# Side-chain substitutions in a nanobody against an ASCH domain protein

The target was an ASCH domain-containing protein from Fumia xinanensis, possibly a single domain of a longer chain. The site addressed by the nanobody (VHH) spanned helices, strands and loops, with nonpolar side chains lying close to basic ones.

Target sequence: MKTIEMHLLPAPFEQIKSGKKQIEIRLYDEKRRKICVGDTIVFSKLPHKTEQLTTVVTDLSCFPTFRMLLEAFPAEQFGFENVTMEEMLEEIYEIYPCERERQWGVLSIHLKCE

Starting nanobody sequence: DVQLVESGGGLVNPGGSLRLSCAASGRTSSRLAYGWFRQAPGKEREFVVAINSNGNTYDAVSLEGRFTISRDNAKNTVYLQINSLRPEDTAVYYCASAEDHDDGFYYNRNYYRYWGQGTLVTVSS

This is the structural model for those sequences.
Amino acid sequence: MKTIEMHLLPAPFEQIKSGKKQIEIRLYDEKRRKICVGDTIVFSKLPHKTEQLTTVVTDLSCFPTFRMLLEAFPAEQFGFENVTMEEMLEEIYEIYPCERERQWGVLSIHLKCE
Amino acid sequence: DVQLVESGGGLVNPGGSLRLSCAASGRTSSRLAYGWFRQAPGKEREFVVAINSNGNTYDAVSLEGRFTISRDNAKNTVYLQINSLRPEDTAVYYCASAEDHDDGFYYNRNYYRYWGQGTLVTVSS
Repeated sequence: MKTIEMHLLPAPFEQIKSGKKQIEIRLYDEKRRKICVGDTIVFSKLPHKTEQLTTVVTDLSCFPTFRMLLEAFPAEQFGFENVTMEEMLEEIYEIYPCERERQWGVLSIHLKCE
Repeated sequence: DVQLVESGGGLVNPGGSLRLSCAASGRTSSRLAYGWFRQAPGKEREFVVAINSNGNTYDAVSLEGRFTISRDNAKNTVYLQINSLRPEDTAVYYCASAEDHDDGFYYNRNYYRYWGQGTLVTVSS
């Protein structure tokens, strides 16, 4: 379909690259609402953007909250290991404040590397 | 590359106010996002506020709105207004910048490519 450029923080970038992580989590903002199954997403590794990954969107699911999203899929698929739900949420809320979650809702993006 | 130089730090009394400046030079543009971080002794660098290329601001809820960011694109300068200063605000304050990609990562220090050397703010106890 189309190619979308997005960015990843270092840890999730390496997790998708290694195959440990298959689901990326985002706010369901205007840019993310344009993503369709079958689209290509090229991720650049922040902050220097010298490394890239090419992925294909295999599935998309929308949720009102990150808690509901995290409950819908095994924690391993997000790249979390040996952590509680509250620990996962604390990490996510360091990136996305609760008011943005309420404003936009959240999106699971299921990815397959090249 | 973008170079960032902070200024305006110093010693202030509790309850006082201070305005920090961050002058940007080099390959600057209006499409940069800017953030302020701080690092207290023995602690990790923590997010304070950010401003994106559209002028939208993002703040740390725990700082209770005492920190306000603004930008002047004509001067390539970003400001941090700190009000109601407390001893726990004592820290080195860093300006940071990155190309704005609208991915929502403004709170995370790994979003920012360019960093200043910091300016010390000391709030007397």

Residues are numbered sequentially along each chain, without an antibody numbering scheme. All structures were modeled, and every statement about binding is a prediction from those models, not a measurement.

At the start, the nanobody engaged the target mainly through CDR3. Its D103 formed salt bridges with target R26, K31 and R32, while its F105 lay among target H7, L9, R26, L46, I95 and Y96. Binder E99 paired with target K49, and Y58 of CDR2 rested against target R100. Each mutant was built on the best design so far and compared with it.

## 1. N108F

The CDR3 substitution N108F left predicted affinity about the same. Asparagine had touched target L9, and the larger phenylalanine also reached E94 and I95. Elsewhere, binder V61 met target E99 and binder Y107 hydrogen-bonded to target R100, but binder N110 lost target P10. The added contacts brought no net benefit, and the starting design was retained.

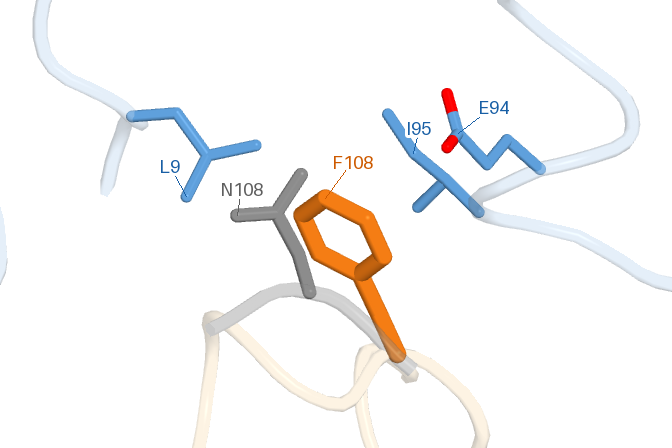
N108F near target L9, E94 and I95, with the old side chain in gray, the new one in orange and target residues in blue. Only one of the repeated predictions is pictured each time, with dashes for its possible hydrogen bonds; the text goes by what most predictions agree on, which may be fewer bonds.

## 2. D103Y

Predicted affinity decreased sharply with D103Y in CDR3. The aspartate had hydrogen-bonded to the side chain and backbone of target H7 and paired with R26, K31 and R32. The mutant could not be placed reliably on the target and was discarded. A bulky, neutral ring was probably a poor substitute for a compact carboxylate among so many positive charges.

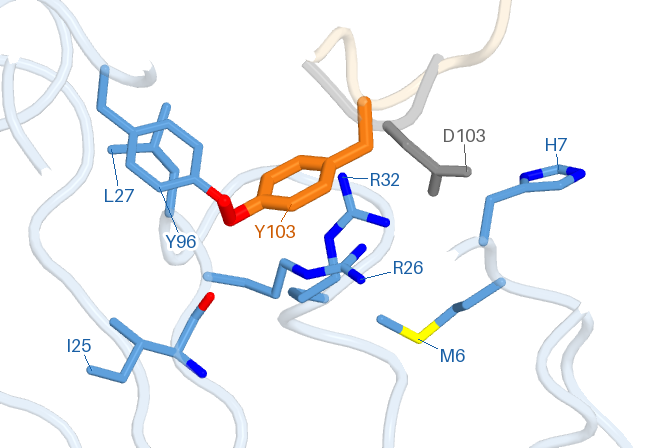
D103Y with target H7, R26, R32 and their neighbors.

## 3. N110W

Replacing CDR3 residue N110 with tryptophan decreased predicted affinity. Asparagine had rested against target P10, whereas the mutant gave no trustworthy binding arrangement. The large indole may not have suited this position, and it was not kept.

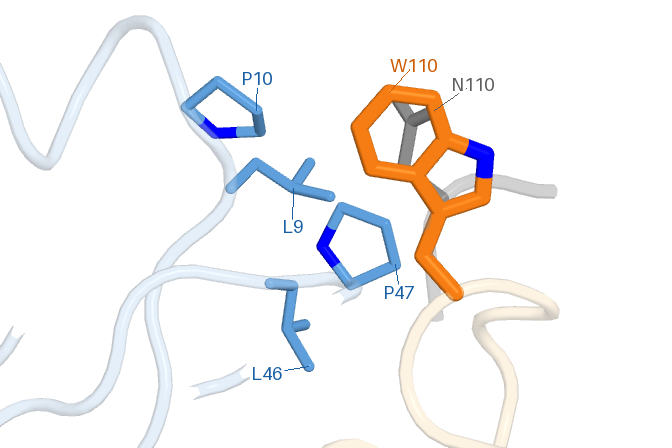
N110W with target L9, P10, L46 and P47.

## 4. R113A

With R113A in CDR3, predicted affinity increased. The arginine had only grazed target P47 and H48, but alanine settled against P47, and binder D102 gained a salt bridge to target K31. Removing a long, positive side chain that contributed little may have let the loop sit more comfortably on this basic site. The mutant became the best design so far.

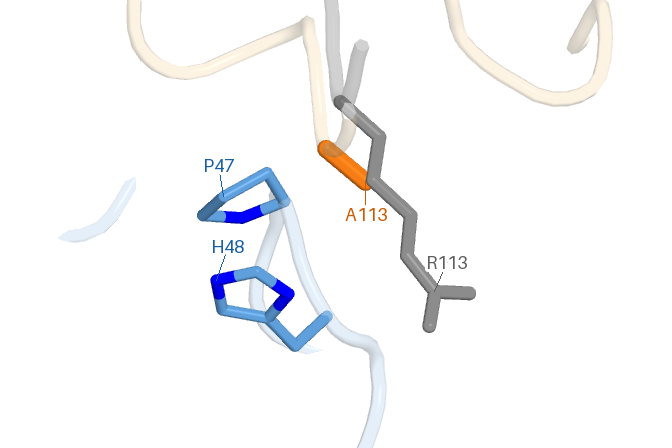
R113A beside target P47 and H48.

## 5. F105Y

The CDR3 substitution F105Y caused a large decrease in predicted affinity. Tyrosine preserved the ring's contacts with target L9, L46 and I95, added L8, and hydrogen-bonded to R26 and the backbone of H7. However, binder H101 lost its hydrogen bond to target H7, binder D103 lost its bond to the H7 backbone, and binder D102 no longer lay against target K31. Accommodating the hydroxyl apparently disturbed the neighboring residues in this version of the loop, and the mutant was set aside.

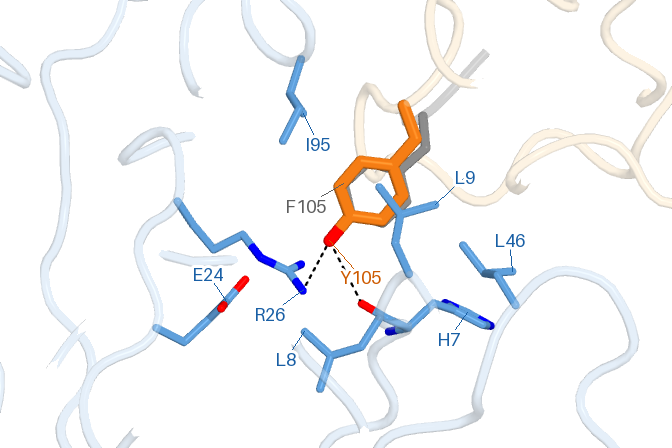
F105Y among target H7, L8, L9, R26, L46 and I95.

## 6. Y112F

Y112F, which removed a hydroxyl from CDR3, decreased predicted affinity. Both rings made only marginal contact with target P47, so the contacts did not explain the result. Tyrosine was retained.

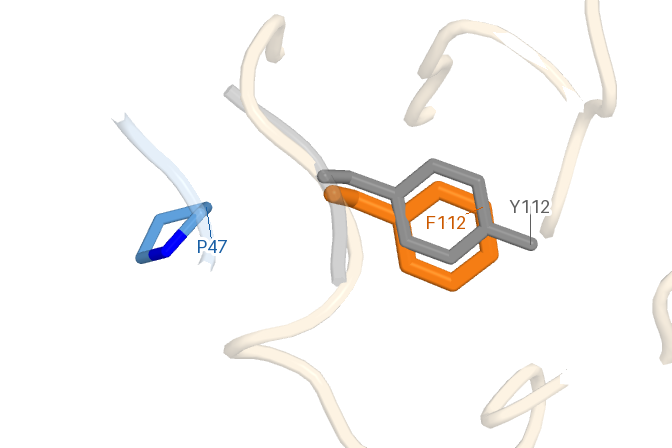
Y112F near target P47.

## 7. H101T

Predicted affinity decreased when CDR3 residue H101 became threonine. Histidine had hydrogen-bonded to target H7 and lain against both H7 and K49. Threonine touched H7 without the hydrogen bond and seemed too short to reach K49. A new contact between binder Y111 and target L46 did not make up the difference, and histidine stayed.

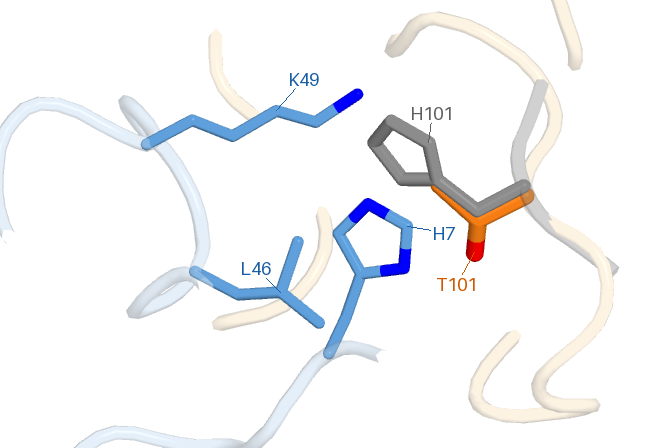
H101T with target H7, L46 and K49.

## 8. G104Y, F105Y and N108F

Combining G104Y, F105Y and N108F in CDR3 increased predicted affinity. Glycine 104 had scarcely reached target I95, whereas tyrosine lay against L27 and Y96. Binder Y105 kept target L9, L46 and I95, added L8 and hydrogen-bonded to R26, while binder F108 extended from L9 to E94 and I95. Elsewhere, binder H101 gained a hydrogen bond to target K49 and binder Y111 met target L46. Binder D102 lost target K31, and binder D103 lost its bond to the H7 backbone.

Individually, F105Y had been strongly unfavorable and N108F neutral. The new ring at 104 was therefore a plausible contributor, but G104Y was never tested alone, and the substitutions may have depended on one another. All three were carried forward.

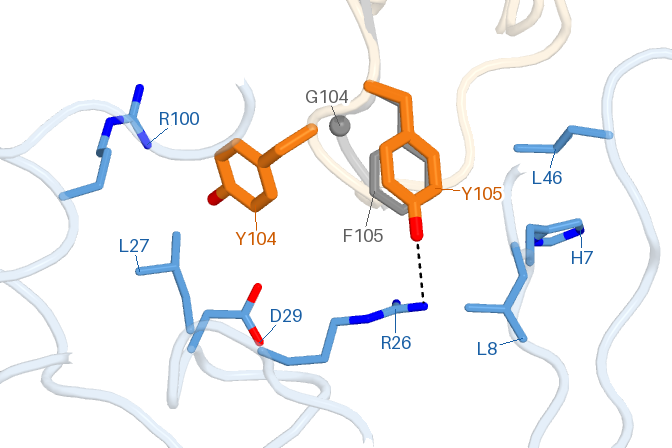
G104Y and F105Y with target H7, L8, R26, L27, L46 and nearby residues.

## 9. D103S

D103S produced a steep decrease in predicted affinity and was rejected. In the best design so far, this CDR3 aspartate hydrogen-bonded to target H7 and formed salt bridges with R26 and R32. With serine, no dependable complex emerged. Since a small neutral residue had now fared as poorly as a large one, the missing negative charge was the likeliest common cause.

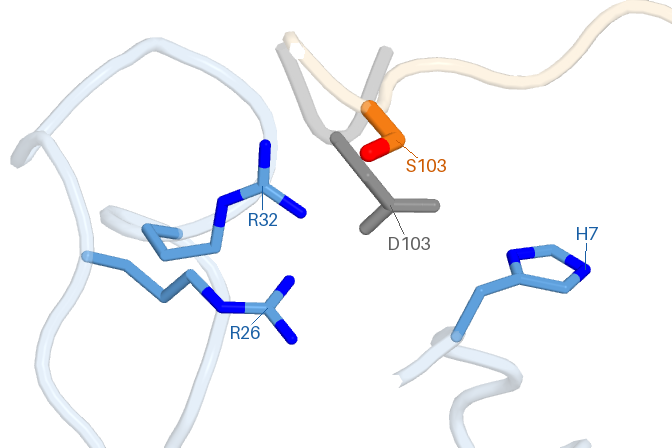
D103S with target H7, R26 and R32.

## 10. N110M

Methionine in place of N110 greatly decreased predicted affinity. It touched target P10 as asparagine had, and binder D103 even regained its hydrogen bond to the target H7 backbone, so the contacts offered no explanation. Together with N110W, the result suggested that this CDR3 position preferred a small polar residue to a larger hydrophobic one. Asparagine was kept.

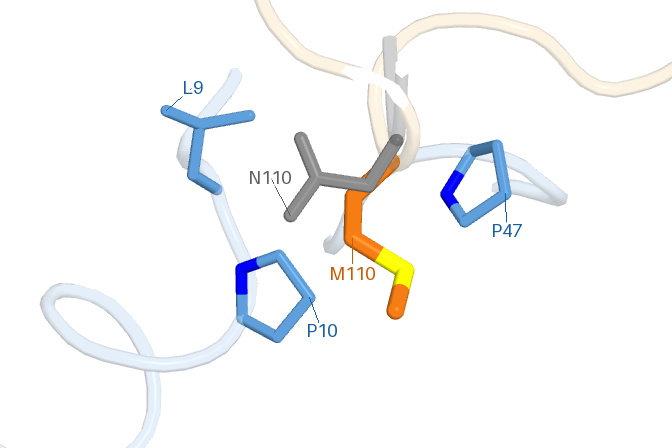
N110M near target L9, P10 and P47.

## 11. N56S, F108I and A113I

A mutant carrying N56S in CDR2 with F108I and A113I in CDR3 showed a large decrease in predicted affinity. Serine lost the faint contact of N56 with target R100. Isoleucine at 108 held target L9 and I95 but gave up E94, and isoleucine at 113 touched P47 as alanine had. Binder D103 and Y105 gained contacts with target H7, as did binder Y107 with target P97. The branched side chains may have fitted less well, but no single substitution could be blamed, and none was kept.

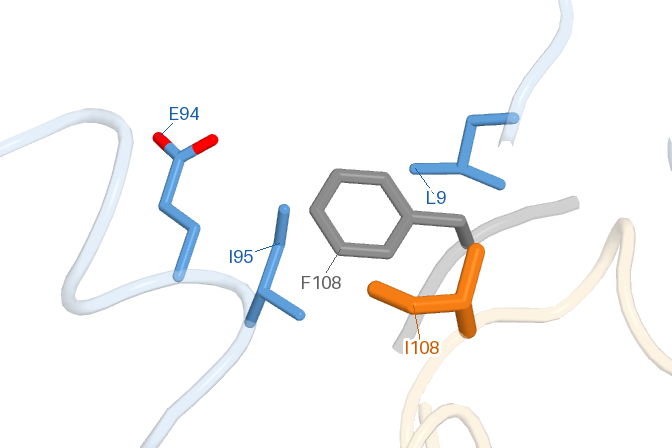
F108I with target L9, E94 and I95.

## 12. Y104V

Predicted affinity decreased markedly with Y104V. The CDR3 tyrosine had lain against target L27 and Y96, and the valine mutant had no reliably modeled position on the target. Valine is hydrophobic but short, so it probably could not cover the same surface as a ring. Tyrosine remained.

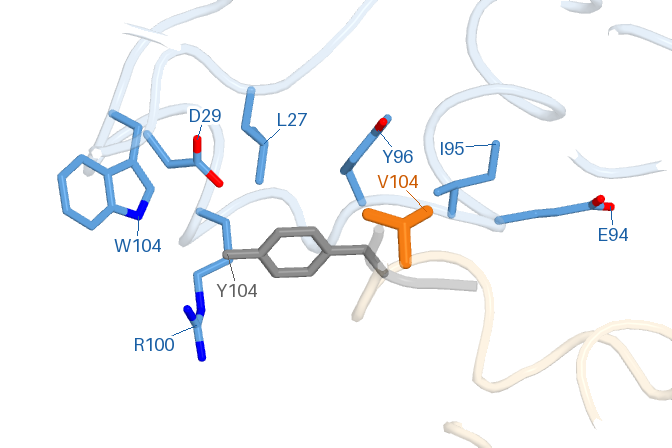
Y104V, laid onto the earlier design's pose, with target L27, I95, Y96, R100 and their neighbors.

## 13. D102R

Reversing a CDR3 charge with D102R strongly decreased predicted affinity. D102 had made a backbone hydrogen bond with target R32, and the mutant yielded no convincing complex. Although backbone bonds can survive a side-chain change, arginine would have brought bulk and positive charge close to target K31 and R32. Repulsion was a reasonable explanation, and the mutant was dropped.

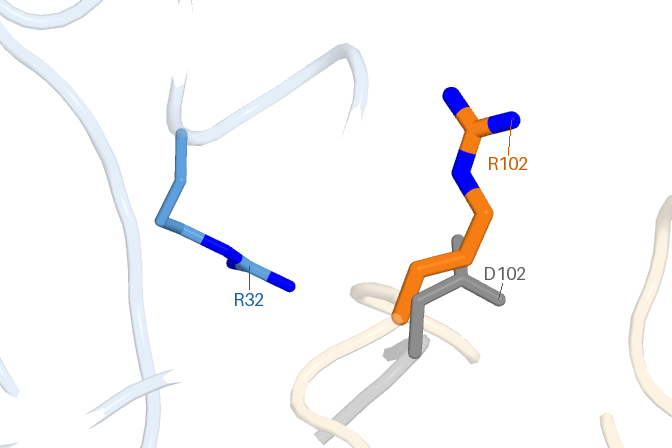
D102R beside target R32.

## 14. Y107R

Y107R in CDR3 gave a large increase in predicted affinity. Tyrosine had only brushed target E94 and I95, whereas arginine hydrogen-bonded to the backbone of E94. Binder Y111 lost its contact with target L46. A long, flexible hydrogen-bond donor is well suited to reaching a backbone carbonyl, and the acidic character of this helix may also have favored a positive charge, although no salt bridge appeared. This mutant became the best design so far.

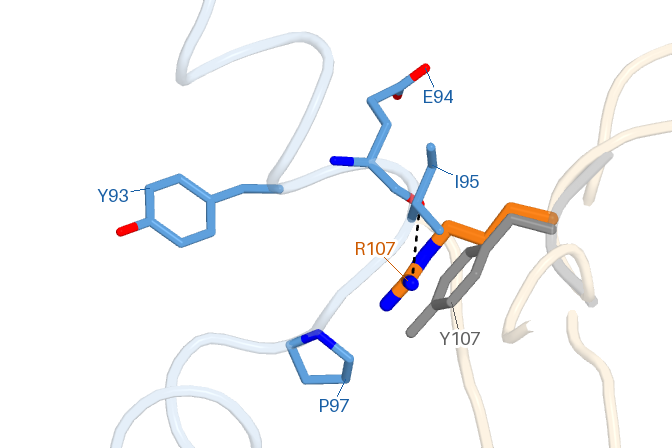
Y107R with target Y93, E94, I95 and P97.

## 15. Y104F

Y104F made no appreciable difference to predicted affinity. The CDR3 tyrosine by now contacted target L27, I95, Y96 and R100. Phenylalanine kept these and also reached target P97 and W104. Set beside Y104V, this suggested that the ring mattered and the hydroxyl was dispensable. With no clear gain, tyrosine was retained.

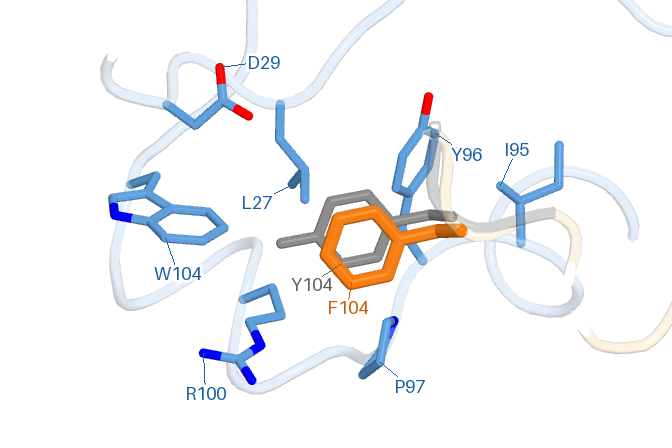
Y104F among target L27, I95, Y96, P97, R100 and W104.

## 16. N56L

Predicted affinity held steady with N56L in CDR2. Asparagine had been at the very edge of contact with target R100, and leucine made no persistent contact. There was apparently little to lose here and no nonpolar surface within reach, so the substitution was not adopted.

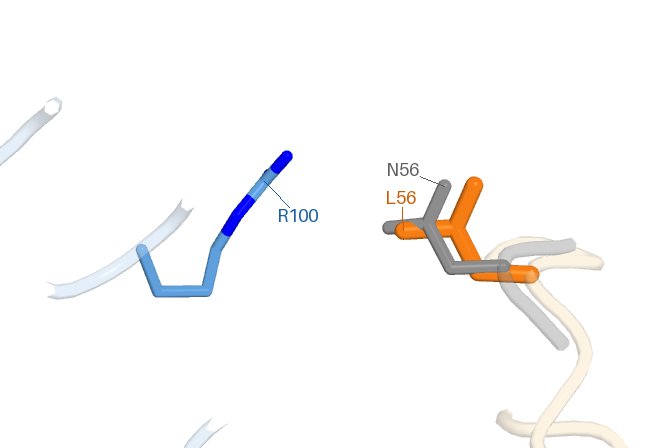
N56L near target R100.

## 17. F108Y, Y111K and A113V

Together, the CDR3 substitutions F108Y, Y111K and A113V decreased predicted affinity. Tyrosine at 108 kept target L9, E94 and I95, and valine at 113 kept P47. Lysine at 111 skimmed L9 and P47, losing the old tyrosine's slight contact with L46. Elsewhere, binder D103 lost its hydrogen bond to target H7 and its salt bridge to R26. That disruption may have accounted for the decrease, but it could not be traced to one substitution. All three were discarded.

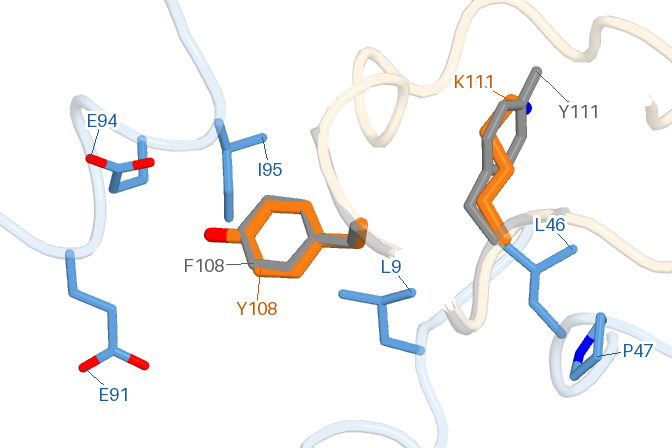
F108Y and Y111K with target L9, L46, P47, E91, E94 and I95.

## 18. N56P

Proline at CDR2 position 56 left predicted affinity essentially unchanged. Like asparagine, it only grazed target R100. Tolerance of both leucine and a backbone-restricting proline suggested that this position contributed little to the interface. Asparagine stayed.

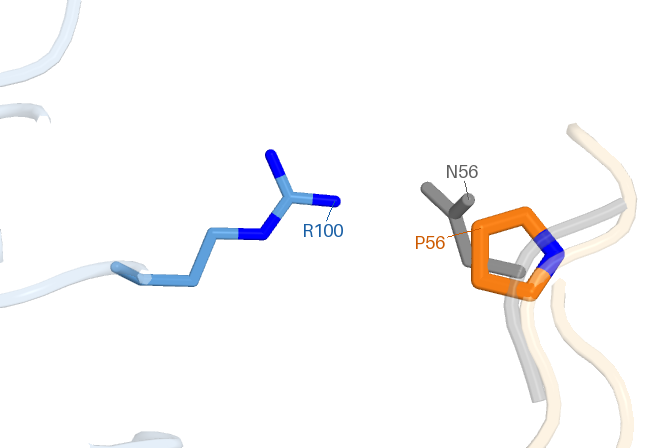
N56P near target R100.

## The resulting design

The best design overall was mutant 14, which carried G104Y, F105Y, Y107R, N108F and R113A, all in CDR3. Its predicted affinity was far higher than that of the starting nanobody, and its interface was modeled with confidence.

Final nanobody sequence: DVQLVESGGGLVNPGGSLRLSCAASGRTSSRLAYGWFRQAPGKEREFVVAINSNGNTYDAVSLEGRFTISRDNAKNTVYLQINSLRPEDTAVYYCASAEDHDDYYYRFRNYYAYWGQGTLVTVSS

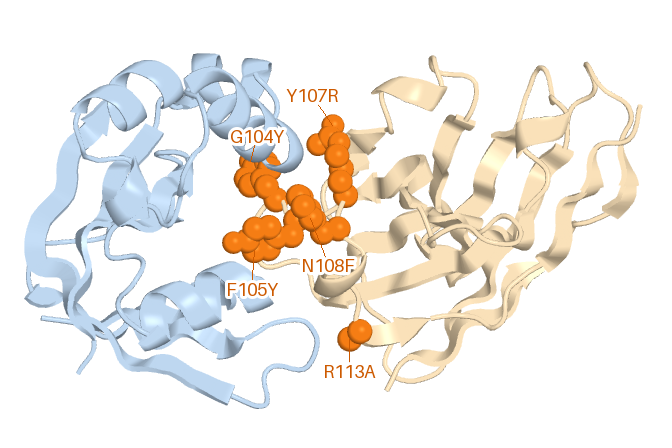
The final complex, with the target in pale blue, the binder in pale orange and the side chains that differ from the start as orange spheres.

## What the target wants from a binder

At the basic part of the site, the predictions favored aspartate at binder position 103, engaging target H7 and R26, with D102 beside target R32. Histidine at 101, bridging target H7 and K49, was preferred to threonine. Binder E99 also paired with K49, but was never varied.

On the nonpolar surface, the predictions favored a group of aromatic rings. Position 104 accepted tyrosine or phenylalanine against target L27, I95 and Y96. Y105 lay among target L8, L9, L46 and I95 and bonded to R26, although it was favorable only in combination with Y104 and F108. F108 covered target L9, E94 and I95, with no demonstrated benefit on its own. Around these rings, the models preferred arginine at 107 for the target E94 backbone, asparagine at 110 against target P10, and alanine at 113 against target P47. Position 56 offered little to gain.

The predictions argued against neutralizing D103, placing a positive charge at 102, shrinking the ring at 104, putting large hydrophobic residues at 110, or removing the hydroxyl of Y112. Additional contacts alone did not ensure higher predicted affinity, and each substitution had to be judged together with its effect on the rest of the loop.